The target was a PqqD family protein from Leptolyngbya, possibly a single domain of it.

Target sequence: MLKHPQITLTDSLLNQQKYQIADDVLYRQVDTEAILLSISGGAYYSLNETSIYIWDALKNQQPLASAVDRILDEYDVERTQVLTDLQQVLQDLSAYGLISPVNLE

Starting nanobody (VHH), numbered sequentially along the chain: QVQLQESGGGLVQAGGSLRLSCKASGITVGDYLMTWYRQAPGKERELVALIYEGLPPLTVDSVKGRFTISRDNVQNTVYLEMNNLKPEDTAVYYCNAWDVDTDEDYWGQGTQVTVSS

Predicted starting complex, target first:
């Protein structure tokens, strides 16, 4: 009996979902941390060492799966923890108005 | 000449409180994004708190509810009120002023905070 391969929906969404960064977001890195700032949006957010990889992917319009792969290559962490953290970061950035989903068409 | 001078550090027992001050000269603190960073031995600098005109102050999760950043434009000074201190708060605390328009910044020399258990 053939089994259909299990596709992780989180992985599929990471490759297909695109985001745009708000127009006026400023970025400042100090050592392994960074600050995002939107003066007109009245928001800022701190990025820790691994979250900077997520930001780099967004800025360079790369799939978020590539940021996950880079984090897994550089750090001794579990993939499920990275995906959970990524989802929380995306939720926070969206809630602060620093990113927004892009229509795929 | 721009200078940032931190003061108010010291040795304190766990559960205690300190207030750090960062007095600026050569700049007006109200025009800058003012930040407290800390650096424990053998670690990188990490963000603790920041304040910028027109935005609510930010503190990182590890110190939220215990630390408060504030600014006094008359004294040209930024403060970090530190309550319920824990041994893991032991670090050198640095003040930073970042000009978001020019991307220039200035650092103080730091003040040592040591929290004994």
């Amino acid at each position: 009996m053939l089994k259909h391969p299990q596709i992780t929906l989180t992985d599929s969404l990471l490759n297909q979902q695109k985001y745009q960064i708000a127009d006026d977001v400023l970025y400042r890195q100090v050592d392994t941390e960074a600050i995002l700032l939107s003066i007109s949006g009245g928001a800022y957010y701190s990025l820790n060492e691994t979250s900077i990889y997520i930001w780099d992917a967004l800025k360079n319009q790369q799939p978020l799966a590539s940021a996950v792969d880079r984090i897994l290559d550089e750090y001794d962490v579990e993939r499920t923890q990275v995906l959970t953290d990524l989802q929380q970061v995306l939720q926070d950035l969206s809630a602060y108005g620093l990113i927004s989903p892009v229509n795929l068409e | 000449q721009v200078q940032l001078q931190e003061s108010g550090g010291g040795l304190v027992q766990a559960g205690g409180s300190l207030r750090l001050s960062c007095k600026a000269s050569g700049i007006t603190v109200g025009d800058y994004l003012m930040t407290w960073y800390r650096q424990a031995p053998g670690k990188e600098r990490e963000l603790v708190a920041l304040i910028y005109e027109g935005l609510p102050p930010l503190t990182v999760d590890s110190v939220k509810g215990r630390f408060t950043i504030s600014r006094d434009n008359v004294q040209n000074t930024v403060y970090l009120e530190m309550n319920n201190l824990k041994p893991e708060d032991t670090a050198v605390y640095y003040c930073n002023a970042w000009d978001v328009d020019t991307d220039e910044d200035y650092w103080g020399q730091g003040t040592q905070v040591t929290v004994s258990s």

Every structure described here, and every gain, loss or lack of change in affinity, is a computational estimate rather than a measurement.

## Variant 1

L50A+L58A left predicted affinity flat. In the binder's CDR2, L50 had only grazed target I35, while L58 lay against target Y44. Both alanines touched Y44, as did binder Y52, although binder N96 lost its hydrogen bond to target R28. Neighboring residues may have made up for the trimmed side chains. The starting design remained the parent sequence, to be replaced only by a variant that improved on it.

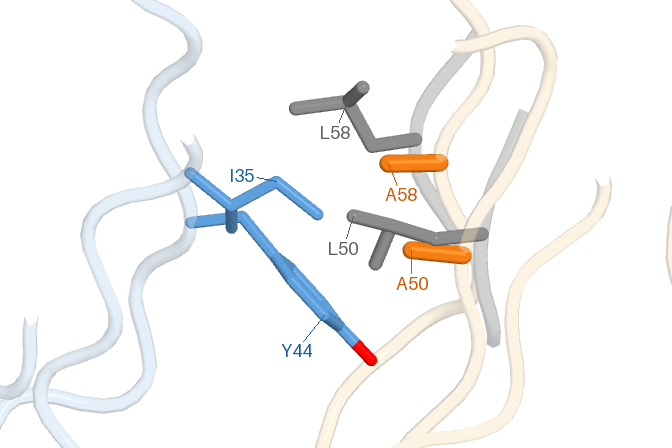
L50A+L58A beside target I35 and Y44, with old side chains in gray, new ones in orange and target residues in blue. The close-ups each come from a single predicted structure, whose polar contacts are dashed; the discussion ignores those that don't recur across predictions.

## Variant 2

L33Y+P57F+L58F+D103Q was predicted to be unfavorable for binding. In CDR1, Y33 rested on target L37, which the leucine had hardly reached, and F58 kept the contact with target Y44. Binder positions 57 and 103 made no lasting contact before or after. These contacts did not explain the decline.

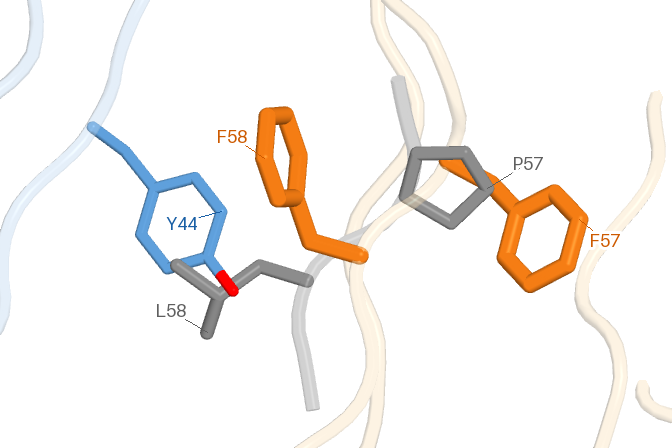
P57F and L58F, shown with target Y44.

## Variant 3

Predicted affinity after L50F+D105I stood below that of the parent sequence. F50 reached target L37 and Y44, but the CDR3 swap replaced a salt bridge to target R28 with a glancing touch. Binder D103 paired with the arginine instead, and binder N96 lost its hydrogen bond to it. Isoleucine cannot complement a positive charge, a plausible cost, though the phenylalanine may also have contributed.

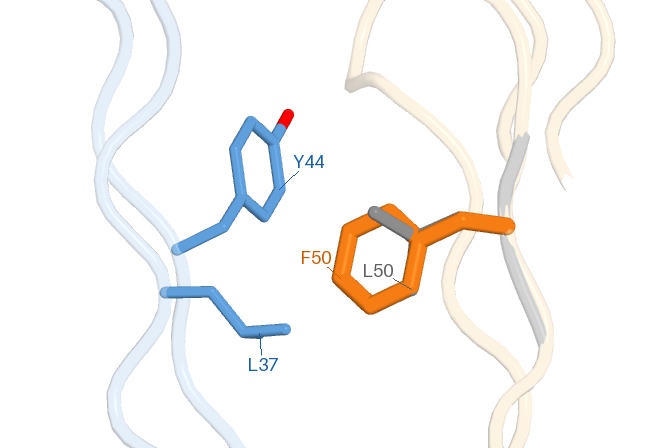
L50F near target L37 and Y44, with the old binder laid onto the new pose.

## Variant 4

Variant Y52L+L58F had a predicted affinity similar to the parent's. Leucine at CDR2 position 52 covered target L37 and I39 as tyrosine had, and F58 stayed against target Y44. Binder N96 again lost its hydrogen bond to target R28. In this parent, an aliphatic side chain at 52 apparently served the hydrophobic patch about as well as a ring.

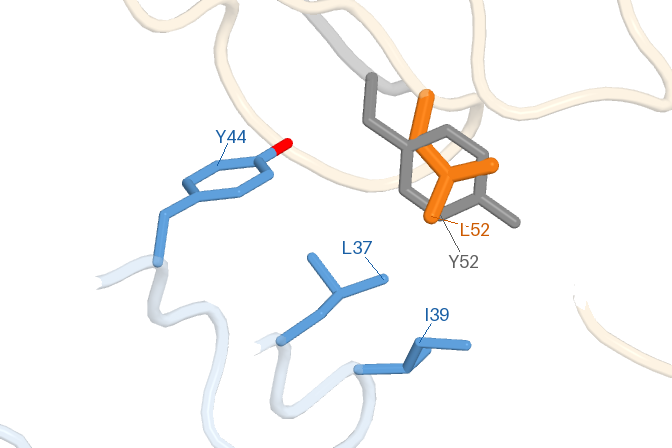
Y52L among target L37, I39 and Y44.

## Variant 5

Y52H+P57R registered no real change in predicted affinity. The smaller, more polar histidine kept target I39 but let go of L37, and R57, like the proline, found no steady partner. Binder P56 settled against target G42 and framework E44 formed a hydrogen bond to target T32, perhaps offsetting that loss and the loss of binder N96's bond to target R28.

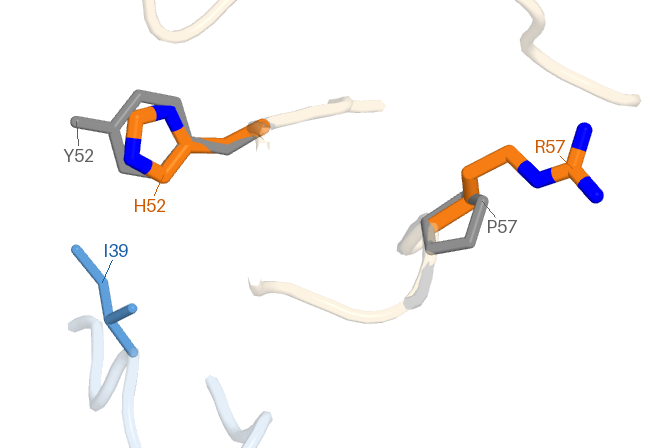
Y52H+P57R with target I39, the old binder superimposed on the new pose.

## Variant 6

G30S+L55W+L58M+E104D was computed to have essentially no effect on binding. In CDR2, L55 had touched target L37 and G42, whereas tryptophan spanned L26, L37 and I39. Binder Y52 lost I39, so the large ring seemed partly to take over a neighbor's job. M58 added target A43 to its contact with Y44, and binder positions 30 and 104 stayed out of the interface.

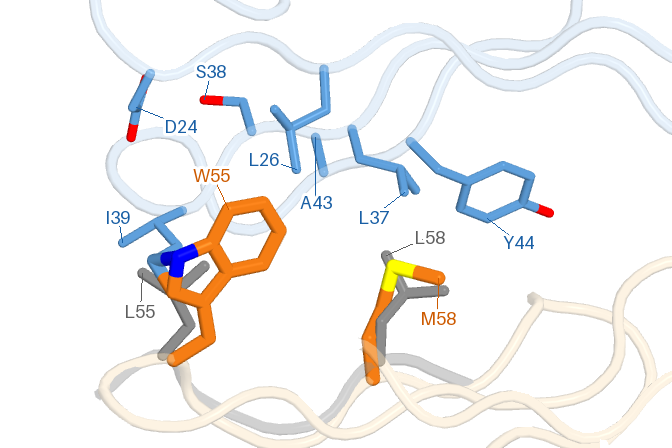
L55W and L58M near target L26, L37, I39, A43 and Y44, with the old binder laid onto the new pose.

## Variant 7

Modelled affinity after G54D+L58I+W98L+D105A fell far below the parent's. The complex could not be placed reliably, so only the old contacts offered clues. Binder G54 had no regular partner and L58 had touched target Y44, while W98 and D105 in CDR3 had both engaged target R28. Removing an aromatic face and a negative charge from around that arginine was a likely, though unisolated, cause.

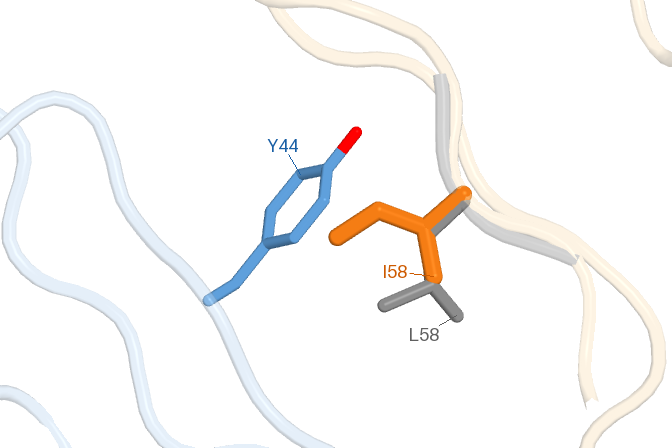
L58I beside target Y44, with the variant laid onto the parent's pose.

## Variant 8

Variant L55M+L58M showed higher predicted affinity for the target than the parent. M55 traded target L37 for I39 while keeping G42, and M58 extended from target Y44 across G42 and A43. Binder L50 picked up L37, and binder E44 hydrogen-bonded to target T32. Flexible, unbranched methionine may fit the shallow surface over a glycine and an alanine better than leucine does. L58M had already appeared in a neutral variant, so it did not guarantee a gain. Both swaps entered the parent sequence.

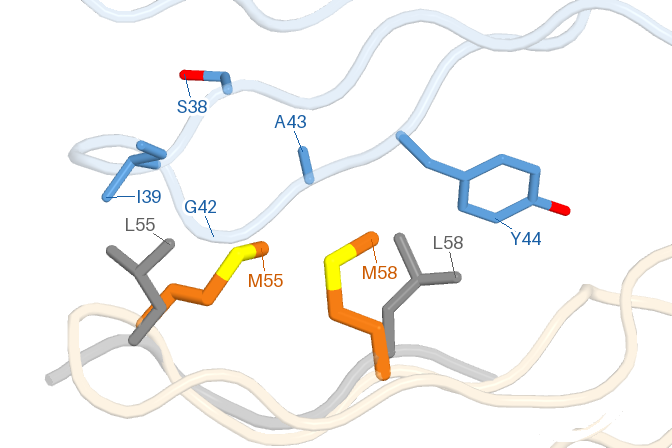
L55M+L58M along target S38, I39, G42, A43 and Y44, with the old binder laid onto the new pose.

## Variant 9

P56S+W98E sent predicted affinity sharply down. Binder W98 had lain against target L26 and R28. Glutamate formed a salt bridge with R28 but gave up L26, and S56 scarcely reached target G42, where the proline had rested. The pose shifted, and framework Y37 and E44 lost target V30 and D31, respectively. A charge pair seemed a poor substitute for tryptophan's broad surface, although losing the rigid proline may also have mattered.

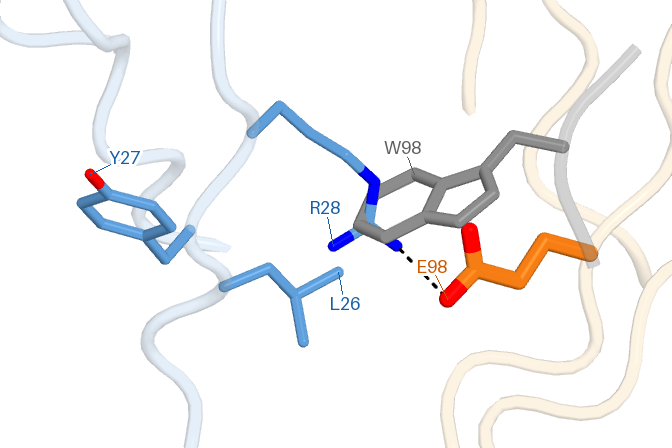
W98E beside target L26, Y27 and R28.

## Variant 10

E53G+P57Q+M58E+D103L was predicted to be favorable for binding. E58 stayed against target Y44 but gave up G42 and A43, and the other swapped positions had no steady contact before or after. Binder L33 and L50 now met target I35, and L50 exchanged target L37 for Y44, while binder E44 lost its hydrogen bonding to target T32.

The gain may have been indirect, with glycine and the removal of a proline letting CDR2 settle differently, but no swap was isolated. All four entered the parent sequence. In this parent, binder Y52 and P56 made backbone hydrogen bonds with target Y44, and M55 covered target L37, G42, A43 and Y44.

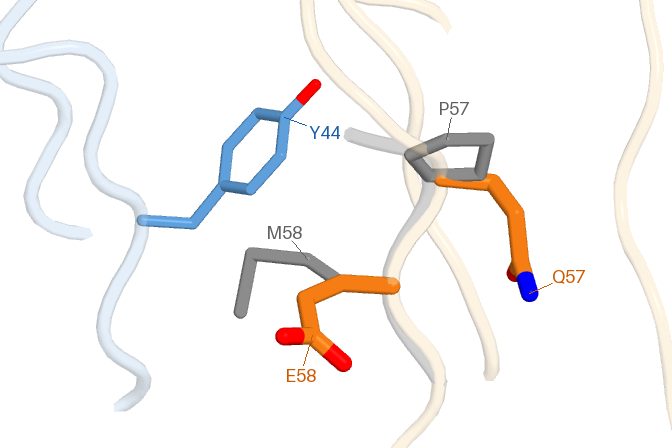
P57Q and M58E with target Y44, the old binder superimposed on the new pose.

## Variant 11

Expected affinity after L33G+L50N+I51R+V100T stood far below the parent's. Binder positions 33 and 50 both lost target I35, though N50 kept Y44. In CDR3, T100 held target L26 but lost I39, and R51 stayed as marginal as the isoleucine had been. Binder W98 gained target Y27 and L37. Stripping nonpolar side chains from a hydrophobic face probably outweighed that gain, and the arginine may have disturbed the binder itself.

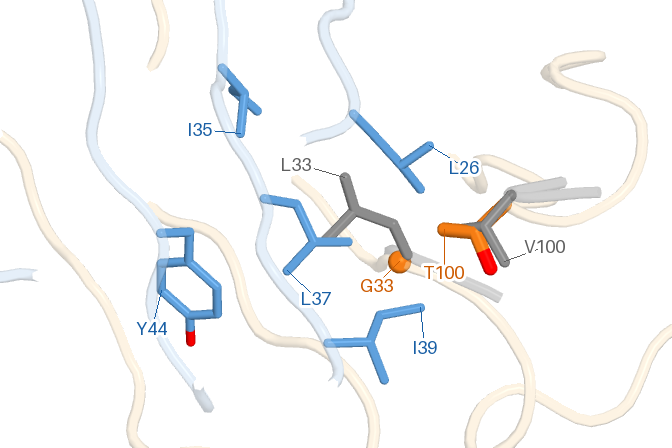
L33G and V100T with target L26, I35, L37, I39 and Y44.

## Variant 12

Variant L50I+V100L had lower predicted affinity than the parent. I50 kept target I35 and Y44, while L100 kept target L26 and exchanged I39 for L37. Binder L33 lost I35, binder P56 lost its backbone hydrogen bond to Y44, and binder E46 came near the like-charged target E33. Both swaps preserved hydrophobicity, suggesting that side-chain shape mattered too.

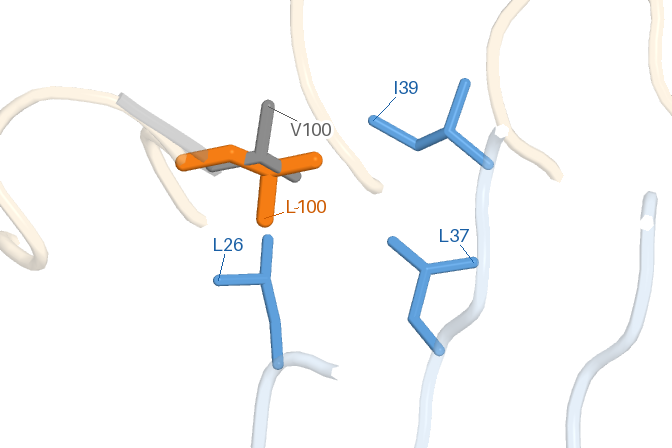
V100L among target L26, L37 and I39.

## Variant 13

Y52L+M55F brought predicted affinity down. Binder Y52 had contacted target L37, I39 and Y44, but leucine merely brushed L37. F55 spread onto target S38 and I39 while leaving Y44. The backbone hydrogen bonds from positions 52 and 56 to Y44 disappeared, and binder L33 and L50 lost target I35. Y52L had been tolerated in variant 4, so either the tyrosine mattered more in the revised loop or the phenylalanine unsettled it.

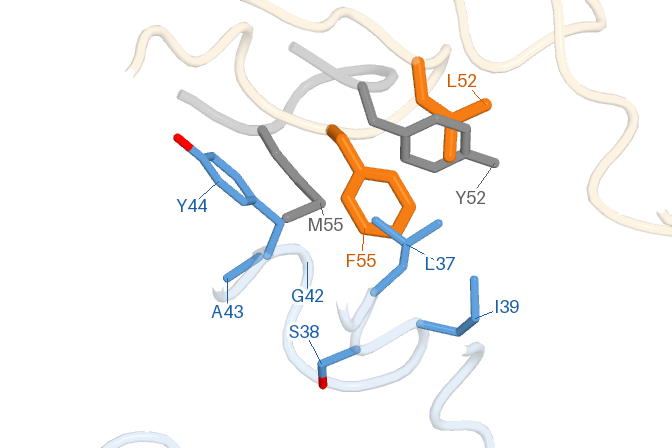
Y52L+M55F along target L37, S38, I39, G42, A43 and Y44.

## Variant 14

L33M+Y52W was modelled as unfavorable for binding the target. M33 left target I35 and only skimmed L37. W52 kept target L37 and I39 but lost both the packing and the backbone hydrogen bond with Y44, and binder M55 lost target A43. The larger ring may have prevented CDR2 from lying close to this strand, though the CDR1 swap could have shared the blame.

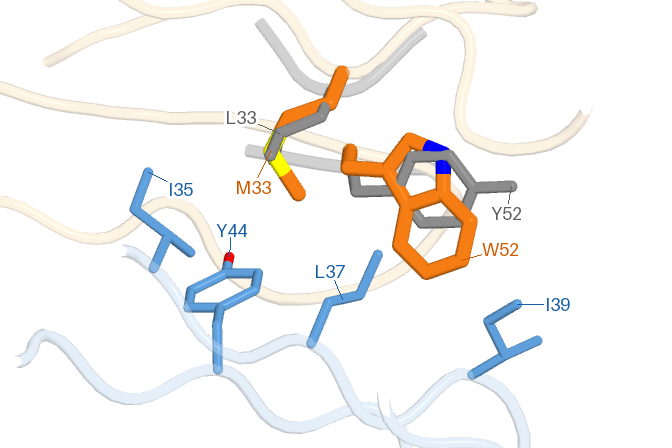
L33M+Y52W with target I35, L37, I39 and Y44.

## Variant 15

Predicted affinity after L50K+E58W+N96D+W98E lay far beneath the parent's, and no trustworthy pose emerged. In the parent, binder L50 had touched target I35 and Y44, E58 had touched Y44, N96 had hydrogen-bonded to target R28, and W98 had covered L26 and R28. Placing charges at nonpolar contacts was probably costly, and extra acids at positions that had faced R28 did not rescue the design.

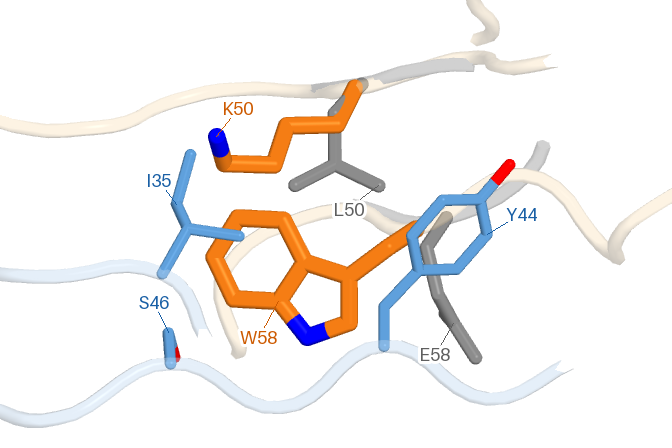
L50K and E58W near target I35, Y44 and S46, with the variant laid onto the parent's pose.

## Variant 16

Variant L33M+T35S+M55L+D105N had much lower computed affinity than the parent. Restoring leucine at 55 reduced that residue's footprint to target G42, and binder Y52 lost target I39 and all contact with Y44. N105 offered target R28 a hydrogen bond in place of the salt bridge. M33 moved from target I35 to L37, and S35 remained peripheral. CDR2 and CDR3 both seemed to loosen their hold.

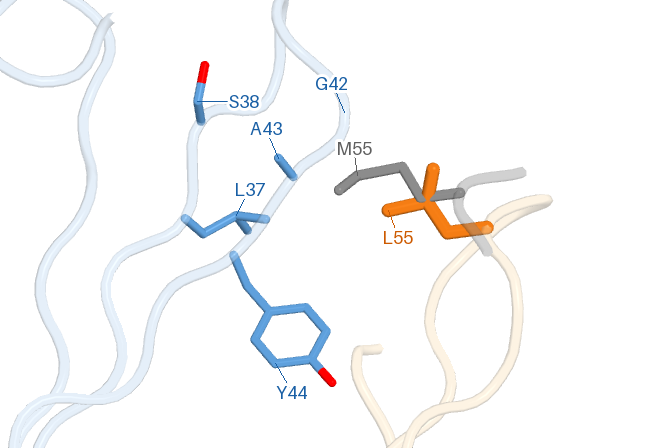
M55L beside target L37, S38, G42, A43 and Y44.

## Variant 17

M55L+W98L+V100I+D105A drove predicted affinity steeply down and left the binding mode uncertain. The swaps altered the methionine that had covered target L37, G42, A43 and Y44, the valine against target L26 and I39, and the tryptophan and aspartate at target R28. W98L and D105A had also accompanied the large drop in variant 7, again pointing to the arginine's partners without separating their roles.

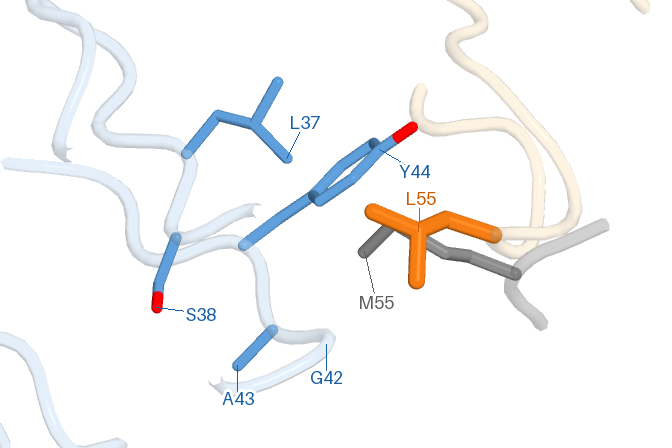
M55L shown with target L37, S38, G42, A43 and Y44.

## Variant 18

Y52L+M55Y was predicted to be strongly unfavorable. Y55 hydrogen-bonded to the backbone of target I39 and touched I39 and G42, but abandoned L37, A43 and Y44. L52 made only faint contact with L37 and I39. Binder T59 gained a backbone hydrogen bond to target Y44 as positions 52 and 56 lost theirs, and binder L33 lost target I35. This variant differed from variant 13 only by a hydroxyl at 55, whose new bond may have held the loop in a poorer position.

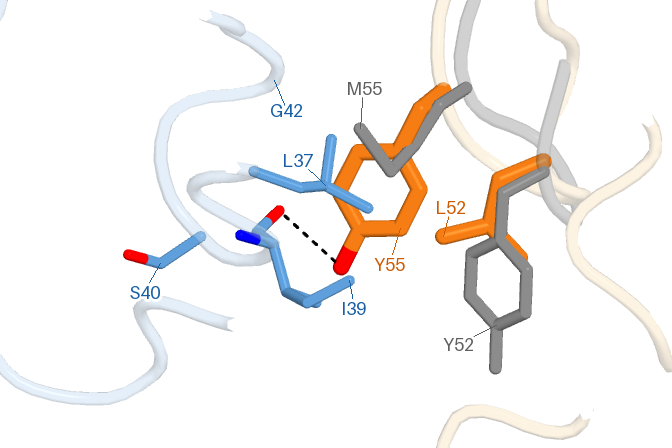
Y52L+M55Y near target L37, I39, S40 and G42, with the old binder laid onto the new pose.

## Variant 19

Predicted affinity after M55L+W98Y stood far below that of the parent sequence. Y98 kept tryptophan's partners, target L26 and R28, whereas L55 again retained only target G42. Binder L33 lost target I35, and binder P56 lost its backbone hydrogen bond to target Y44. The lost contacts pointed toward position 55, but a cost from the smaller ring at 98 could not be excluded.

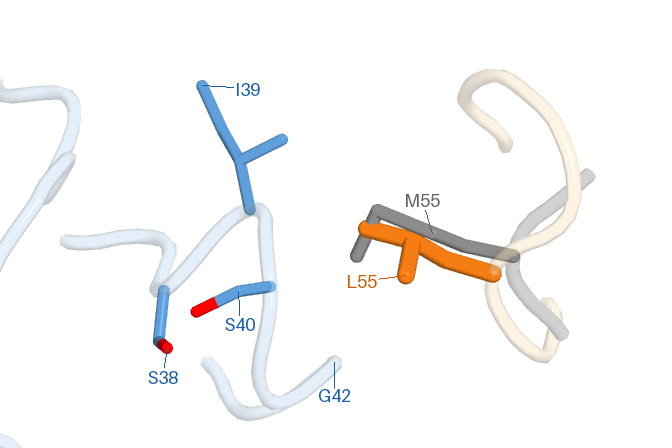
M55L near target S38, I39, S40 and G42, with the old binder laid onto the new pose.

## The resulting design and what the target favored

Variant 10 was the best overall, differing from the start by E53G+L55M+P57Q+L58E+D103L. Its predicted binding was far better than that of the starting design, with moderate confidence in the modelled interface.

Final sequence: QVQLQESGGGLVQAGGSLRLSCKASGITVGDYLMTWYRQAPGKERELVALIYGGMPQETVDSVKGRFTISRDNVQNTVYLEMNNLKPEDTAVYYCNAWDVDTLEDYWGQGTQVTVSS

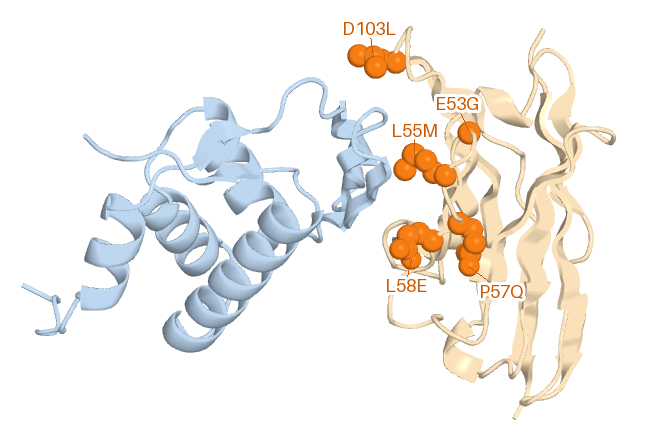
The final complex, with the target in pale blue, the binder in pale orange and the side chains that differ from the start as orange spheres.

The predictions favored a binder that surrounded target R28 and closely covered the neighboring hydrophobic strands. At the arginine, this meant tryptophan at binder position 98 and a negative charge at 105. Every variant that changed either was predicted to bind less well, though always with other swaps present. Binder N96 added a hydrogen bond that several neutral variants did without.

Over target L26, I35, L37 and I39, the predictions favored compact nonpolar side chains: leucine at binder positions 33 and 50 and valine at 100. Around target G42, A43 and Y44, they favored flexible methionine at 55 and, in the improved loop, tyrosine at 52, with the backbone hydrogen bonds of 52 and 56 intact. Position 58 was more permissive, with alanine, phenylalanine, methionine and glutamate each appearing in a neutral or improved variant.

The framework supplied the rest, with binder Y37 and W107 against target V30, R45 salt-bridged to target D31, and L47 against target I35 and backbone-bonded to E33. These residues were never swapped, so their importance was inferred from contacts alone.

The predictions argued against trading nonpolar contact for polar or charged groups at 50 and 98, removing the charge at 105, and putting leucine or an aromatic ring in place of M55. A new salt bridge or hydrogen bond did not appear to repay the loss of close packing across these strands.